# Fitting an Antibody to a PqqD Family Protein

An asparagine in a loop between two helices stands out on this target, a PqqD family protein from Bacteroidales. Both chains of the starting antibody Fv touch it.

Target sequence: MRIKEGFKLRTVGNEYIVTGEGLGQVDFNKLIALNASAAYLWQQVEGQEFDESILAGLLAGKYDINAVIASQDAKDIIAEWLAAGIIE

Starting antibody: VH: QVQLVQSGAEVKKPGASVKVSCKASGYTFTEASMHWVRQAPGQGLEWMGRIIPEIGLTKYAPRLQDRVTMTRDTSTSTVYMELSSLRSEDTAVYYCARAYGTDGLDYWGQGTTVTVSS VL: DVVMTQSPLSLPVTLGQPASISCKSSQSLLDGEDTIYLHWFQQRPGQSPRRLIYKASNRTSGVPDRFSGSGSGTDFTLKISRVEAEDVGVYYCMQDYQLPLTFGQGTRLEIK

The predicted pose of the binder on its target:
Amino acid sequence: MRIKEGFKLRTVGNEYIVTGEGLGQVDFNKLIALNASAAYLWQQVEGQEFDESILAGLLAGKYDINAVIASQDAKDIIAEWLAAGIIE
Amino acid sequence: QVQLVQSGAEVKKPGASVKVSCKASGYTFTEASMHWVRQAPGQGLEWMGRIIPEIGLTKYAPRLQDRVTMTRDTSTSTVYMELSSLRSEDTAVYYCARAYGTDGLDYWGQGTTVTVSS
Amino acid sequence: DVVMTQSPLSLPVTLGQPASISCKSSQSLLDGEDTIYLHWFQQRPGQSPRRLIYKASNRTSGVPDRFSGSGSGTDFTLKISRVEAEDVGVYYCMQDYQLPLTFGQGTRLEIK
């Protein structure tokens, strides 16, 4: 899986959003709010091929949580990103 | 010395919401996850959900997913649990409990009694 | 969800005698690194739960050595070698192998 081209992570105040951008312009019809966990993972995998195992490893390593729970959390994040149309 | 100090008892009517706080001290707040567990009178323990405070990542019990929200404020080392659309069966003692690493729920708050009655 | 089943649910014990509490999980709580995700808690009357045993057999600091835990896979046991009056309360097993976390129904230990 990878993040589709044309999406950018932006900081707005204390929050993160993902914007769809074409021709270098923000498309205000394609705003997606991310929580801080999604932003951290986005920053680690942007421009790279990844799978559930890679996301789970990032969570387990950063937050010292067990591998099964990290995998459950990674699956949830992938499902959200798929539903939002940001990964392929 | 790890401490988890919860907000005081609440009495609510059906259909209302309640927000319980849990202030952590004695450890680095962002290094552990926080769970919420409730206990109805005379009953066992029911897990409600977990938040990872540094990033706000939550997972909720499927039974409660539509009604529970967990948040945190890292500047005050405090987690919050909000339960909406309260029913009489939500009458319980609500605990926050810390999970550090993979060693289970090692420290528990004192509990917050929430009573839902008409 | 992992179902945790405790027995007995009520455990009257004579002071000074041993007590044994069984906990069975609906699936293995052992991972590929031989870590066991089973923990025991004690809830004294009117108090919050406290962790007694973590990872099946490790006593929490300050827990008397009369408490011991054993088991692997799906079958776990908490033992008290000689019950004291302060041991009255409800004992829970819990798994954190996966979410949701799940608890046994509780075993009420009483002095008869």

All structures and outcomes here are predicted by a model, and none has been checked by experiment. Antibody residues are marked heavy or light and numbered sequentially along each chain; unmarked residues belong to the target. Each candidate adds a mutation to the baseline, the best design so far.

## The Asn66 loop and its neighbors

Q: Light Tyr37 rests against the target's Asn66. What happens on mutating light tyrosine 37 to phenylalanine?

A: The candidate ranks about the same, and the baseline stays. The ring still meets Asn66, suggesting that the hydroxyl adds little.

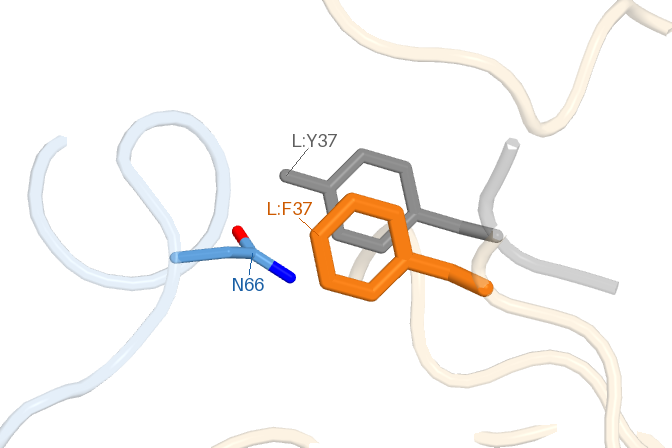
Light tyrosine 37 to phenylalanine beside Asn66, with the old side chain gray, the new one orange and target residues blue. These views use one predicted model apiece and draw its polar contacts as dashes; the text follows the consensus of the predictions, so the two can differ.

Q: Light Leu99 touches Ile69 and has a backbone hydrogen bond with Gln72. How does light leucine 99 to asparagine fare?

A: It ranks far worse, and the model cannot place the antibody reliably. A smaller, polar amide probably covers the hydrophobic Ile69 poorly.

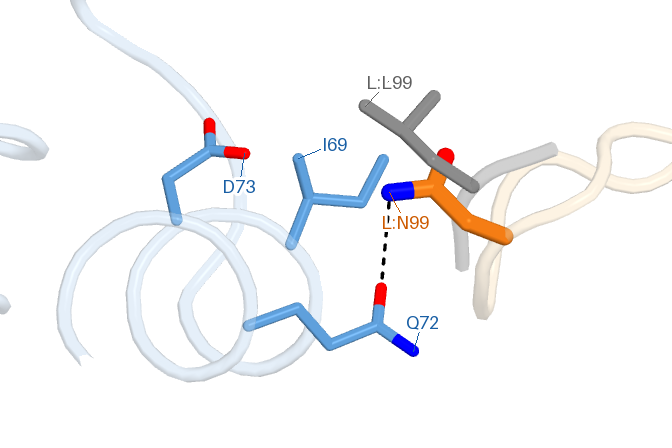
Light leucine 99 to asparagine, with Ile69, Gln72 and Asp73.

Q: Heavy Thr102 lies against Asn66. What comes of heavy threonine 102 to lysine?

A: The mutation is predicted to improve binding and joins the baseline. Lysine reaches Asp64 and Ile65, forming a salt bridge with Asp64, so its length and charge may both help. Elsewhere, heavy Glu54 gains a hydrogen bond to Tyr63, and heavy Leu57 meets Ile77.

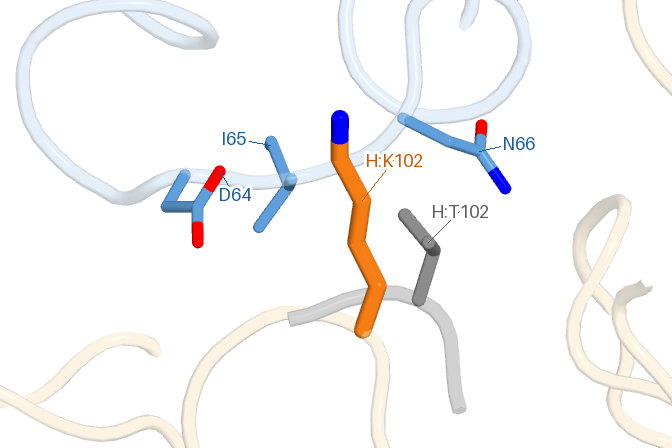
Heavy threonine 102 to lysine, with Asp64, Ile65 and Asn66.

Q: Heavy Lys102 now contacts Asp64 and Ile65. What about heavy lysine 102 to isoleucine?

A: This candidate is inferior by the score. Isoleucine touches Asn66 instead, and the hydrogen bond from heavy Glu54 to Tyr63 disappears. Losing the positive charge near Asp64 is a plausible cause.

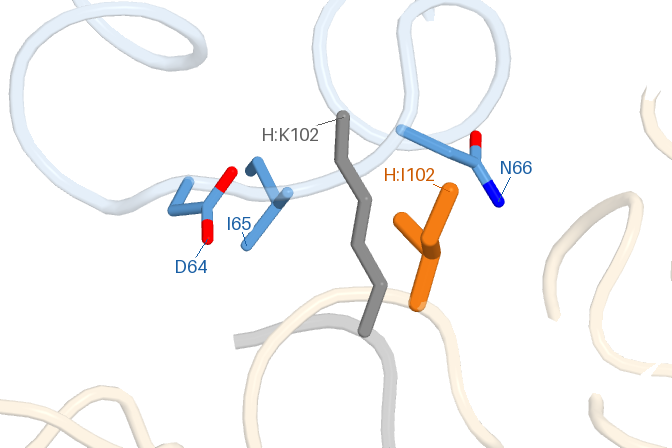
Heavy lysine 102 to isoleucine, with Asp64, Ile65 and Asn66.

## Around Asn35 and Val68

Q: Heavy Gly56 only grazes Asn35. What does heavy glycine 56 to aspartate do?

A: The ranking hardly moves, so glycine stays. Aspartate makes a backbone hydrogen bond with Asn35, while heavy Lys102 loses its packing against Asp64. The two effects may cancel.

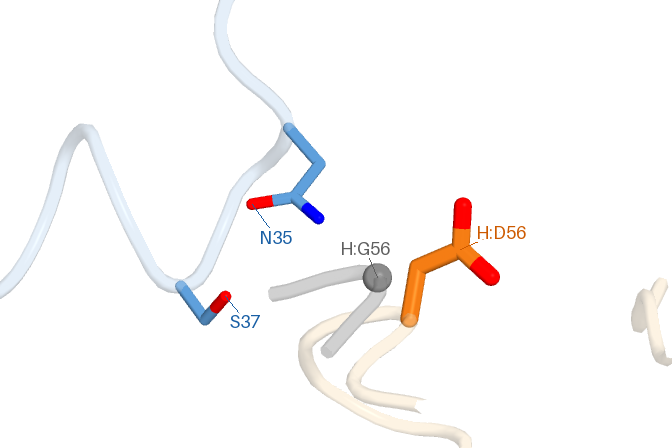
Heavy glycine 56 to aspartate, with Asn35 and Ser37.

Q: Light Tyr97 leans on Val68 and has a backbone hydrogen bond with Asn66. How does light tyrosine 97 to phenylalanine compare?

A: It is about level with the baseline and is not kept. Both contacts survive, so this hydroxyl also looks dispensable.

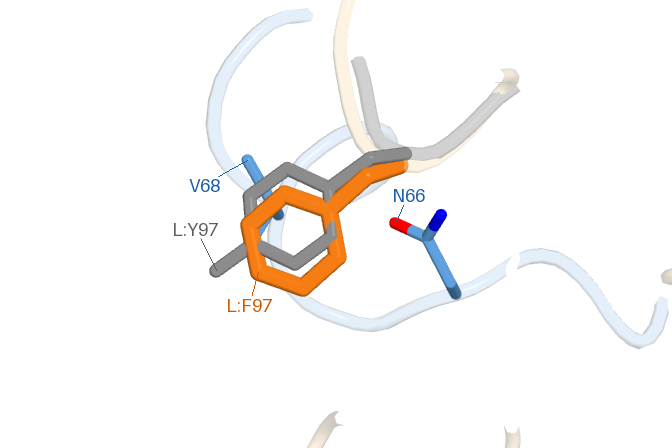
Light tyrosine 97 to phenylalanine, with Asn66 and Val68.

Q: Starting from those same contacts, what about light tyrosine 97 to tryptophan?

A: Predicted binding is essentially unchanged, and tyrosine stays. Tryptophan preserves both contacts, suggesting that Val68 accepts aromatic rings of different sizes.

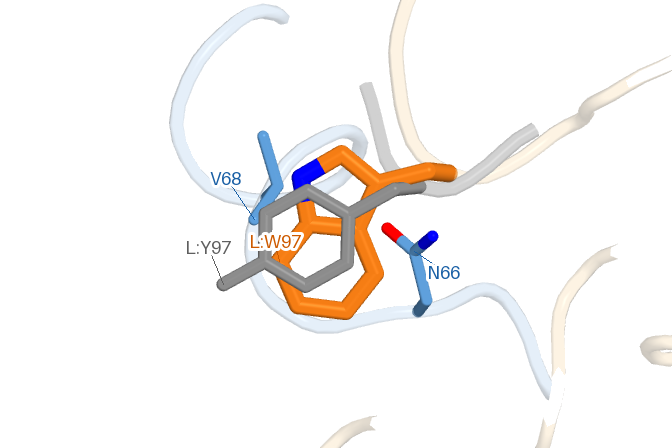
Light tyrosine 97 to tryptophan, with Asn66 and Val68.

## The acidic residues Asp73 and Asp64

Q: Heavy Arg50 forms a salt bridge with Asp73. What follows from heavy arginine 50 to tyrosine?

A: The candidate is far less likely to bind, by the model, and no dependable complex emerges. Neutral tyrosine cannot replace the charge pair, which probably anchors this region.

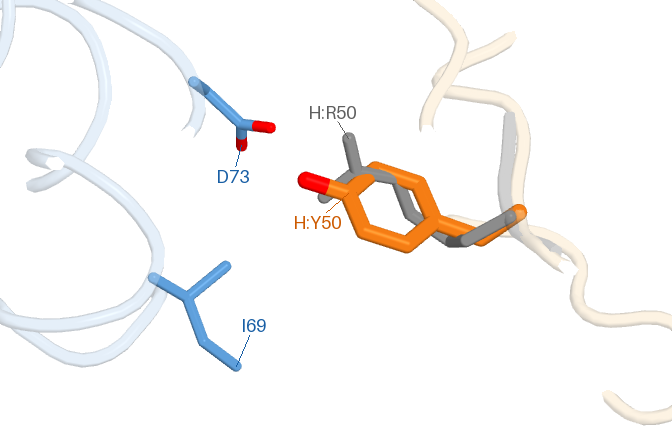
Heavy arginine 50 to tyrosine, overlaid on the baseline's pose, with Ile69 and Asp73.

Q: Heavy Lys102 pairs with Asp64 and touches Ile65. How does heavy lysine 102 to aspartate rank?

A: It ranks far worse, so lysine stays. The antibody's placement becomes uncertain. A carboxylate would likely repel Asp64, which could explain why reversing the charge costs more than removing it.

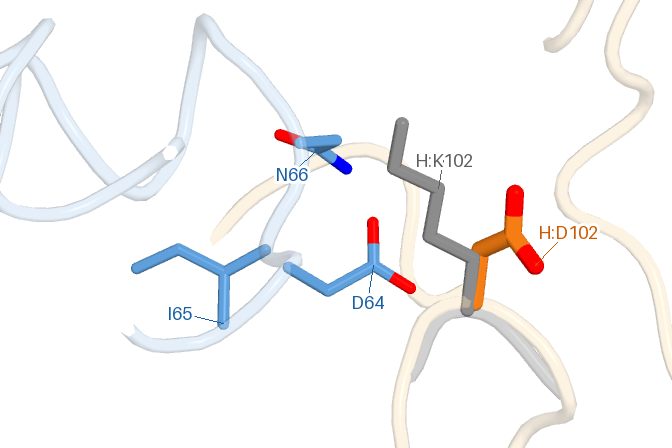
Heavy lysine 102 to aspartate, overlaid on the baseline's pose, with Asp64, Ile65 and Asn66.

## Heavy CDR2 against Ser37 and Tyr63

Q: Heavy Ile55 sits against Ser37 and Tyr63. What is the effect of heavy isoleucine 55 to phenylalanine?

A: The result is a poorer predicted binder. There is no trustworthy structure to explain why, though the ring may be too bulky.

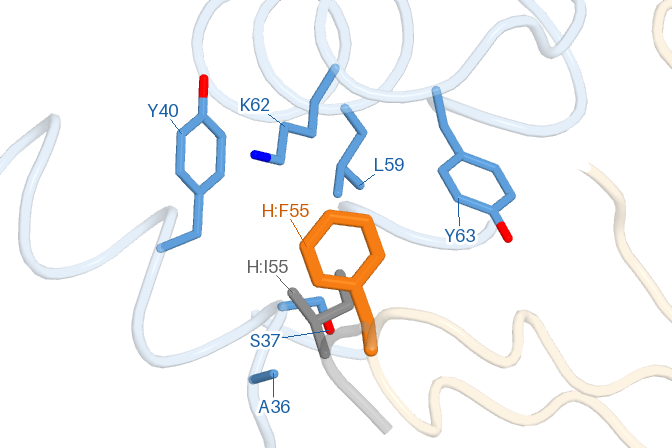
Heavy isoleucine 55 to phenylalanine, with neighbors including Ala36, Ser37 and Tyr63.

Q: At that same spot beside Ser37 and Tyr63, what about heavy isoleucine 55 to glycine?

A: This candidate is far superior by the score and becomes the baseline. The glycine backbone hydrogen-bonds to the backbones of Ala36 and Ser37, and heavy Ile52 gains contact with Ile65. Removing the side chain probably lets the loop approach the start of this helix, where backbone groups often lack partners.

The gain comes despite losses. Heavy Glu54 gives up its hydrogen bond to Tyr63, and heavy Lys102 loses both its packing and its salt bridge with Asp64.

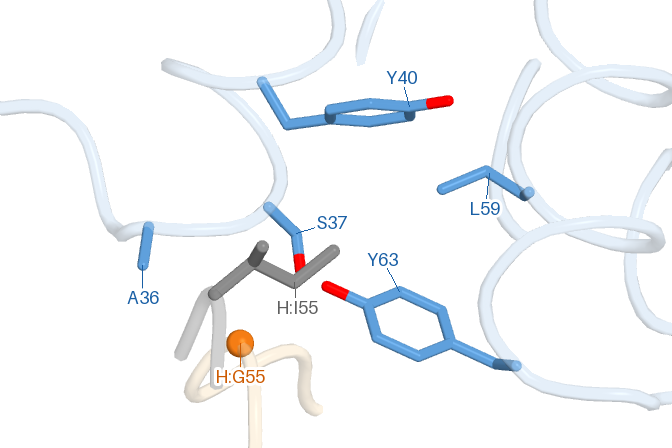
Heavy isoleucine 55 to glycine, with neighbors including Ala36, Ser37 and Tyr63.

Q: Heavy Leu57 now touches the target's Leu59 and Asp73. What happens with heavy leucine 57 to lysine?

A: It is predicted to impair binding severely, and the model finds no convincing arrangement. Despite the nearby Asp73, this partly hydrophobic space may suit neither lysine's charge nor its shape.

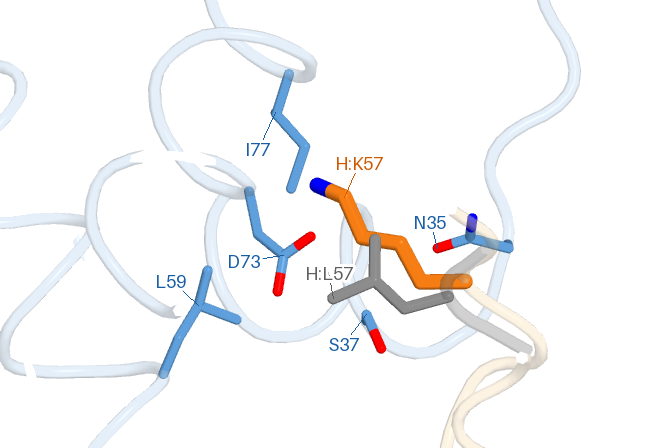
Heavy leucine 57 to lysine, overlaid on the baseline's pose, near Ser37, Leu59, Asp73 and Ile77.

Q: Heavy Gly56 lightly brushes Asn35 and Ser37. How does heavy glycine 56 to asparagine fare?

A: It ranks better and is carried forward as the baseline. Asparagine adds a backbone hydrogen bond with Asn35, which probably helps secure the loop. Aspartate made such a bond without benefit, but it was tried before heavy Gly55 was present. Either the neutral amide or the changed neighbor could account for the difference.

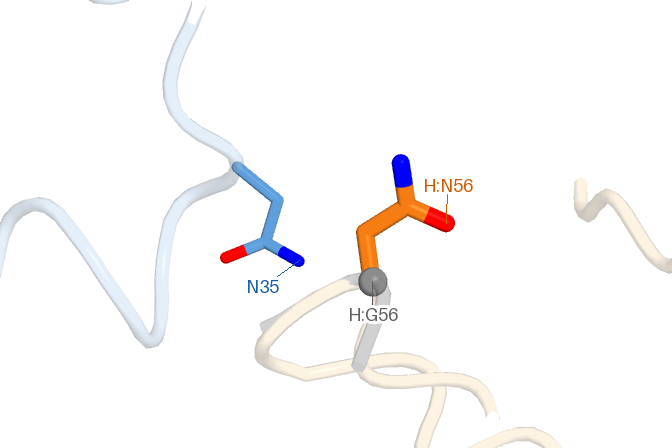
Heavy glycine 56 to asparagine, with Asn35.

Q: Heavy Glu54 rests on Tyr63. What does heavy glutamate 54 to aspartate do?

A: The two designs are comparable by the score, and glutamate stays. The shorter acid still reaches Tyr63, so exact length seems unimportant.

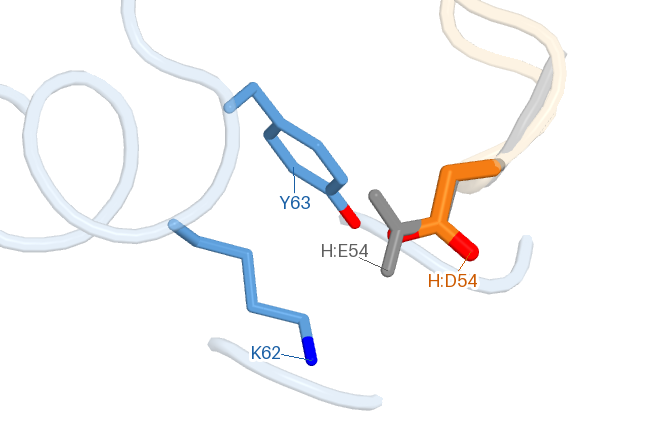
Heavy glutamate 54 to aspartate, with Lys62 and Tyr63.

## From Asn66 along the helix to Asp73

Q: Light Leu99 still contacts Ile69 and Gln72. What comes of light leucine 99 to tyrosine?

A: By the model, this candidate is less likely to bind. Tyrosine keeps both contacts and adds packing against Gln72. Heavy Leu57 meets Tyr63 and heavy Lys102 regains its Asp64 salt bridge, while heavy Ile52 leaves Ile65. These contacts do not readily explain the decline, although the larger ring may strain the fit.

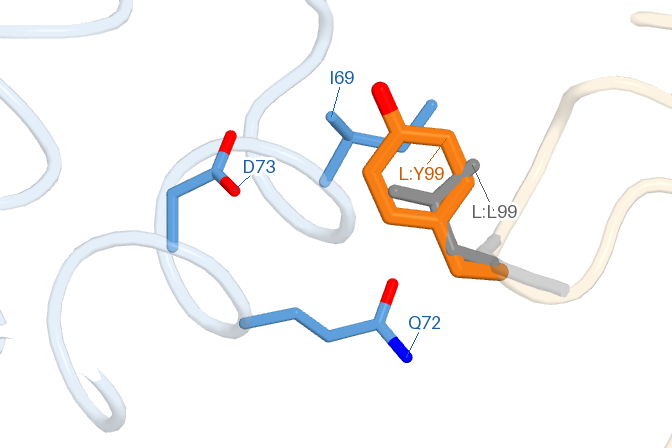
Light leucine 99 to tyrosine, with Ile69, Gln72 and Asp73.

Q: In this baseline, heavy Leu57 lies against Ser37 and Asp73. How does heavy leucine 57 to isoleucine compare?

A: It is a much poorer predicted binder, so leucine stays. Isoleucine retains both contacts and adds Tyr63, but heavy Gly55 loses its backbone hydrogen bond with Ala36. Branching closer to the main chain may push the loop out of position.

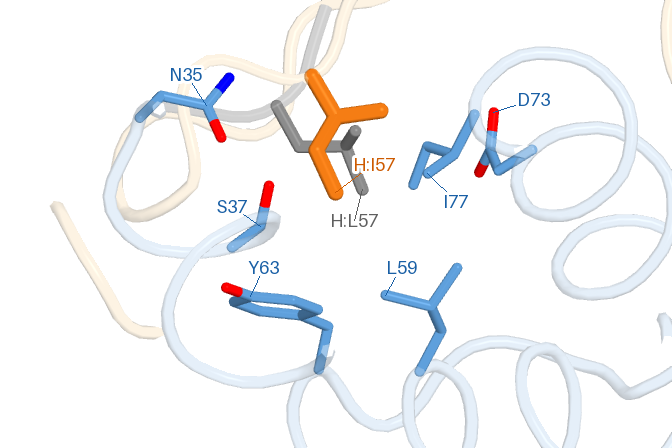
Heavy leucine 57 to isoleucine, with neighbors including Ser37, Tyr63 and Asp73.

Q: Light Tyr37 continues to touch Asn66. With the heavy chain now altered, what does light tyrosine 37 to phenylalanine do?

A: Once again the ranking is about even, and the mutation is not kept. Contact with Asn66 persists, apparently needing only the ring.

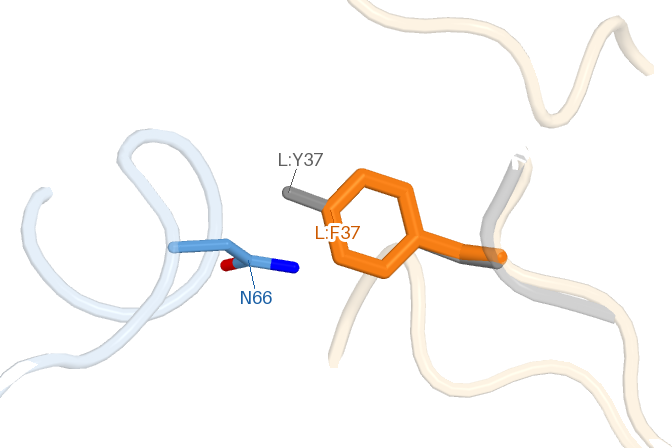
Light tyrosine 37 to phenylalanine, with Asn66.

Q: Light Leu99 covers Ile69 and has its backbone hydrogen bond with Gln72. What about light leucine 99 to histidine?

A: It is a similar predicted binder, and the baseline holds. Histidine keeps both contacts. Heavy Leu57 picks up Tyr63, and heavy Lys102 gains Ile65 as heavy Ile52 loses it. Since histidine is polar, size and shape may matter more here than hydrophobicity alone.

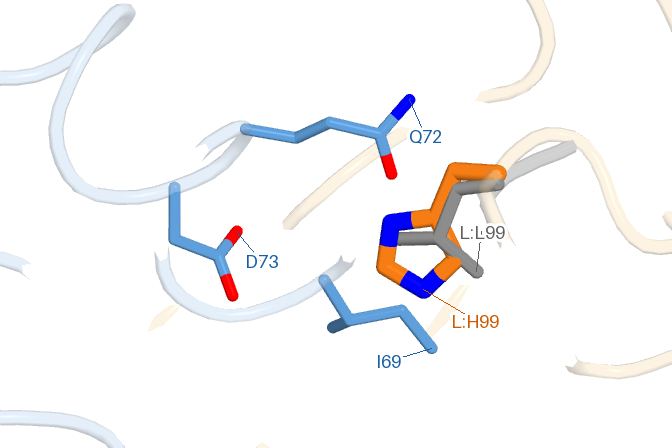
Light leucine 99 to histidine, with Ile69, Gln72 and Asp73.

## The whole interface

The best design combines heavy threonine 102 to lysine, heavy isoleucine 55 to glycine and heavy glycine 56 to asparagine. It ranks far better than the start, and its interface is predicted with confidence.

Final antibody: VH: QVQLVQSGAEVKKPGASVKVSCKASGYTFTEASMHWVRQAPGQGLEWMGRIIPEGNLTKYAPRLQDRVTMTRDTSTSTVYMELSSLRSEDTAVYYCARAYGKDGLDYWGQGTTVTVSS VL: DVVMTQSPLSLPVTLGQPASISCKSSQSLLDGEDTIYLHWFQQRPGQSPRRLIYKASNRTSGVPDRFSGSGSGTDFTLKISRVEAEDVGVYYCMQDYQLPLTFGQGTRLEIK

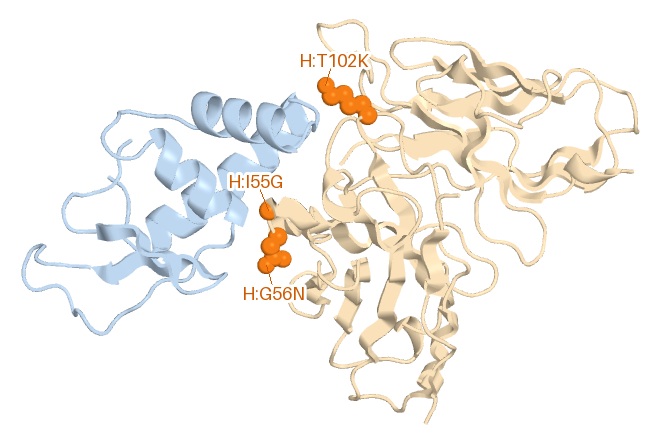
The final complex, with the target pale blue, the antibody pale orange and side chains that differ from the start as orange spheres.

The predictions favor a heavy CDR2 that lies close to the target from Asn35 to Ser37. That means glycine at heavy 55 for backbone hydrogen bonds, asparagine at heavy 56 and leucine at heavy 57. Heavy Ile52 and either acid at heavy 54 cover Tyr63.

They also favor positive charge facing the target's aspartates. Heavy Arg50 pairs with Asp73, and heavy Lys59, never varied, pairs with Asp76. Lysine is the best residue tried at heavy 102, although in the final model it touches Asn66 and has no salt bridge.

On the light chain, Asp96 keeps a backbone hydrogen bond with the target's Asn66. The aromatic rings tried at light 37 and light 97 serve about equally against Asn66 and Val68, while Ile69 is best met by leucine or histidine at light 99.

The predictions argue against bulk at heavy 55, lysine or isoleucine at heavy 57, tyrosine at heavy 50, isoleucine or especially aspartate at heavy 102, and asparagine or tyrosine at light 99.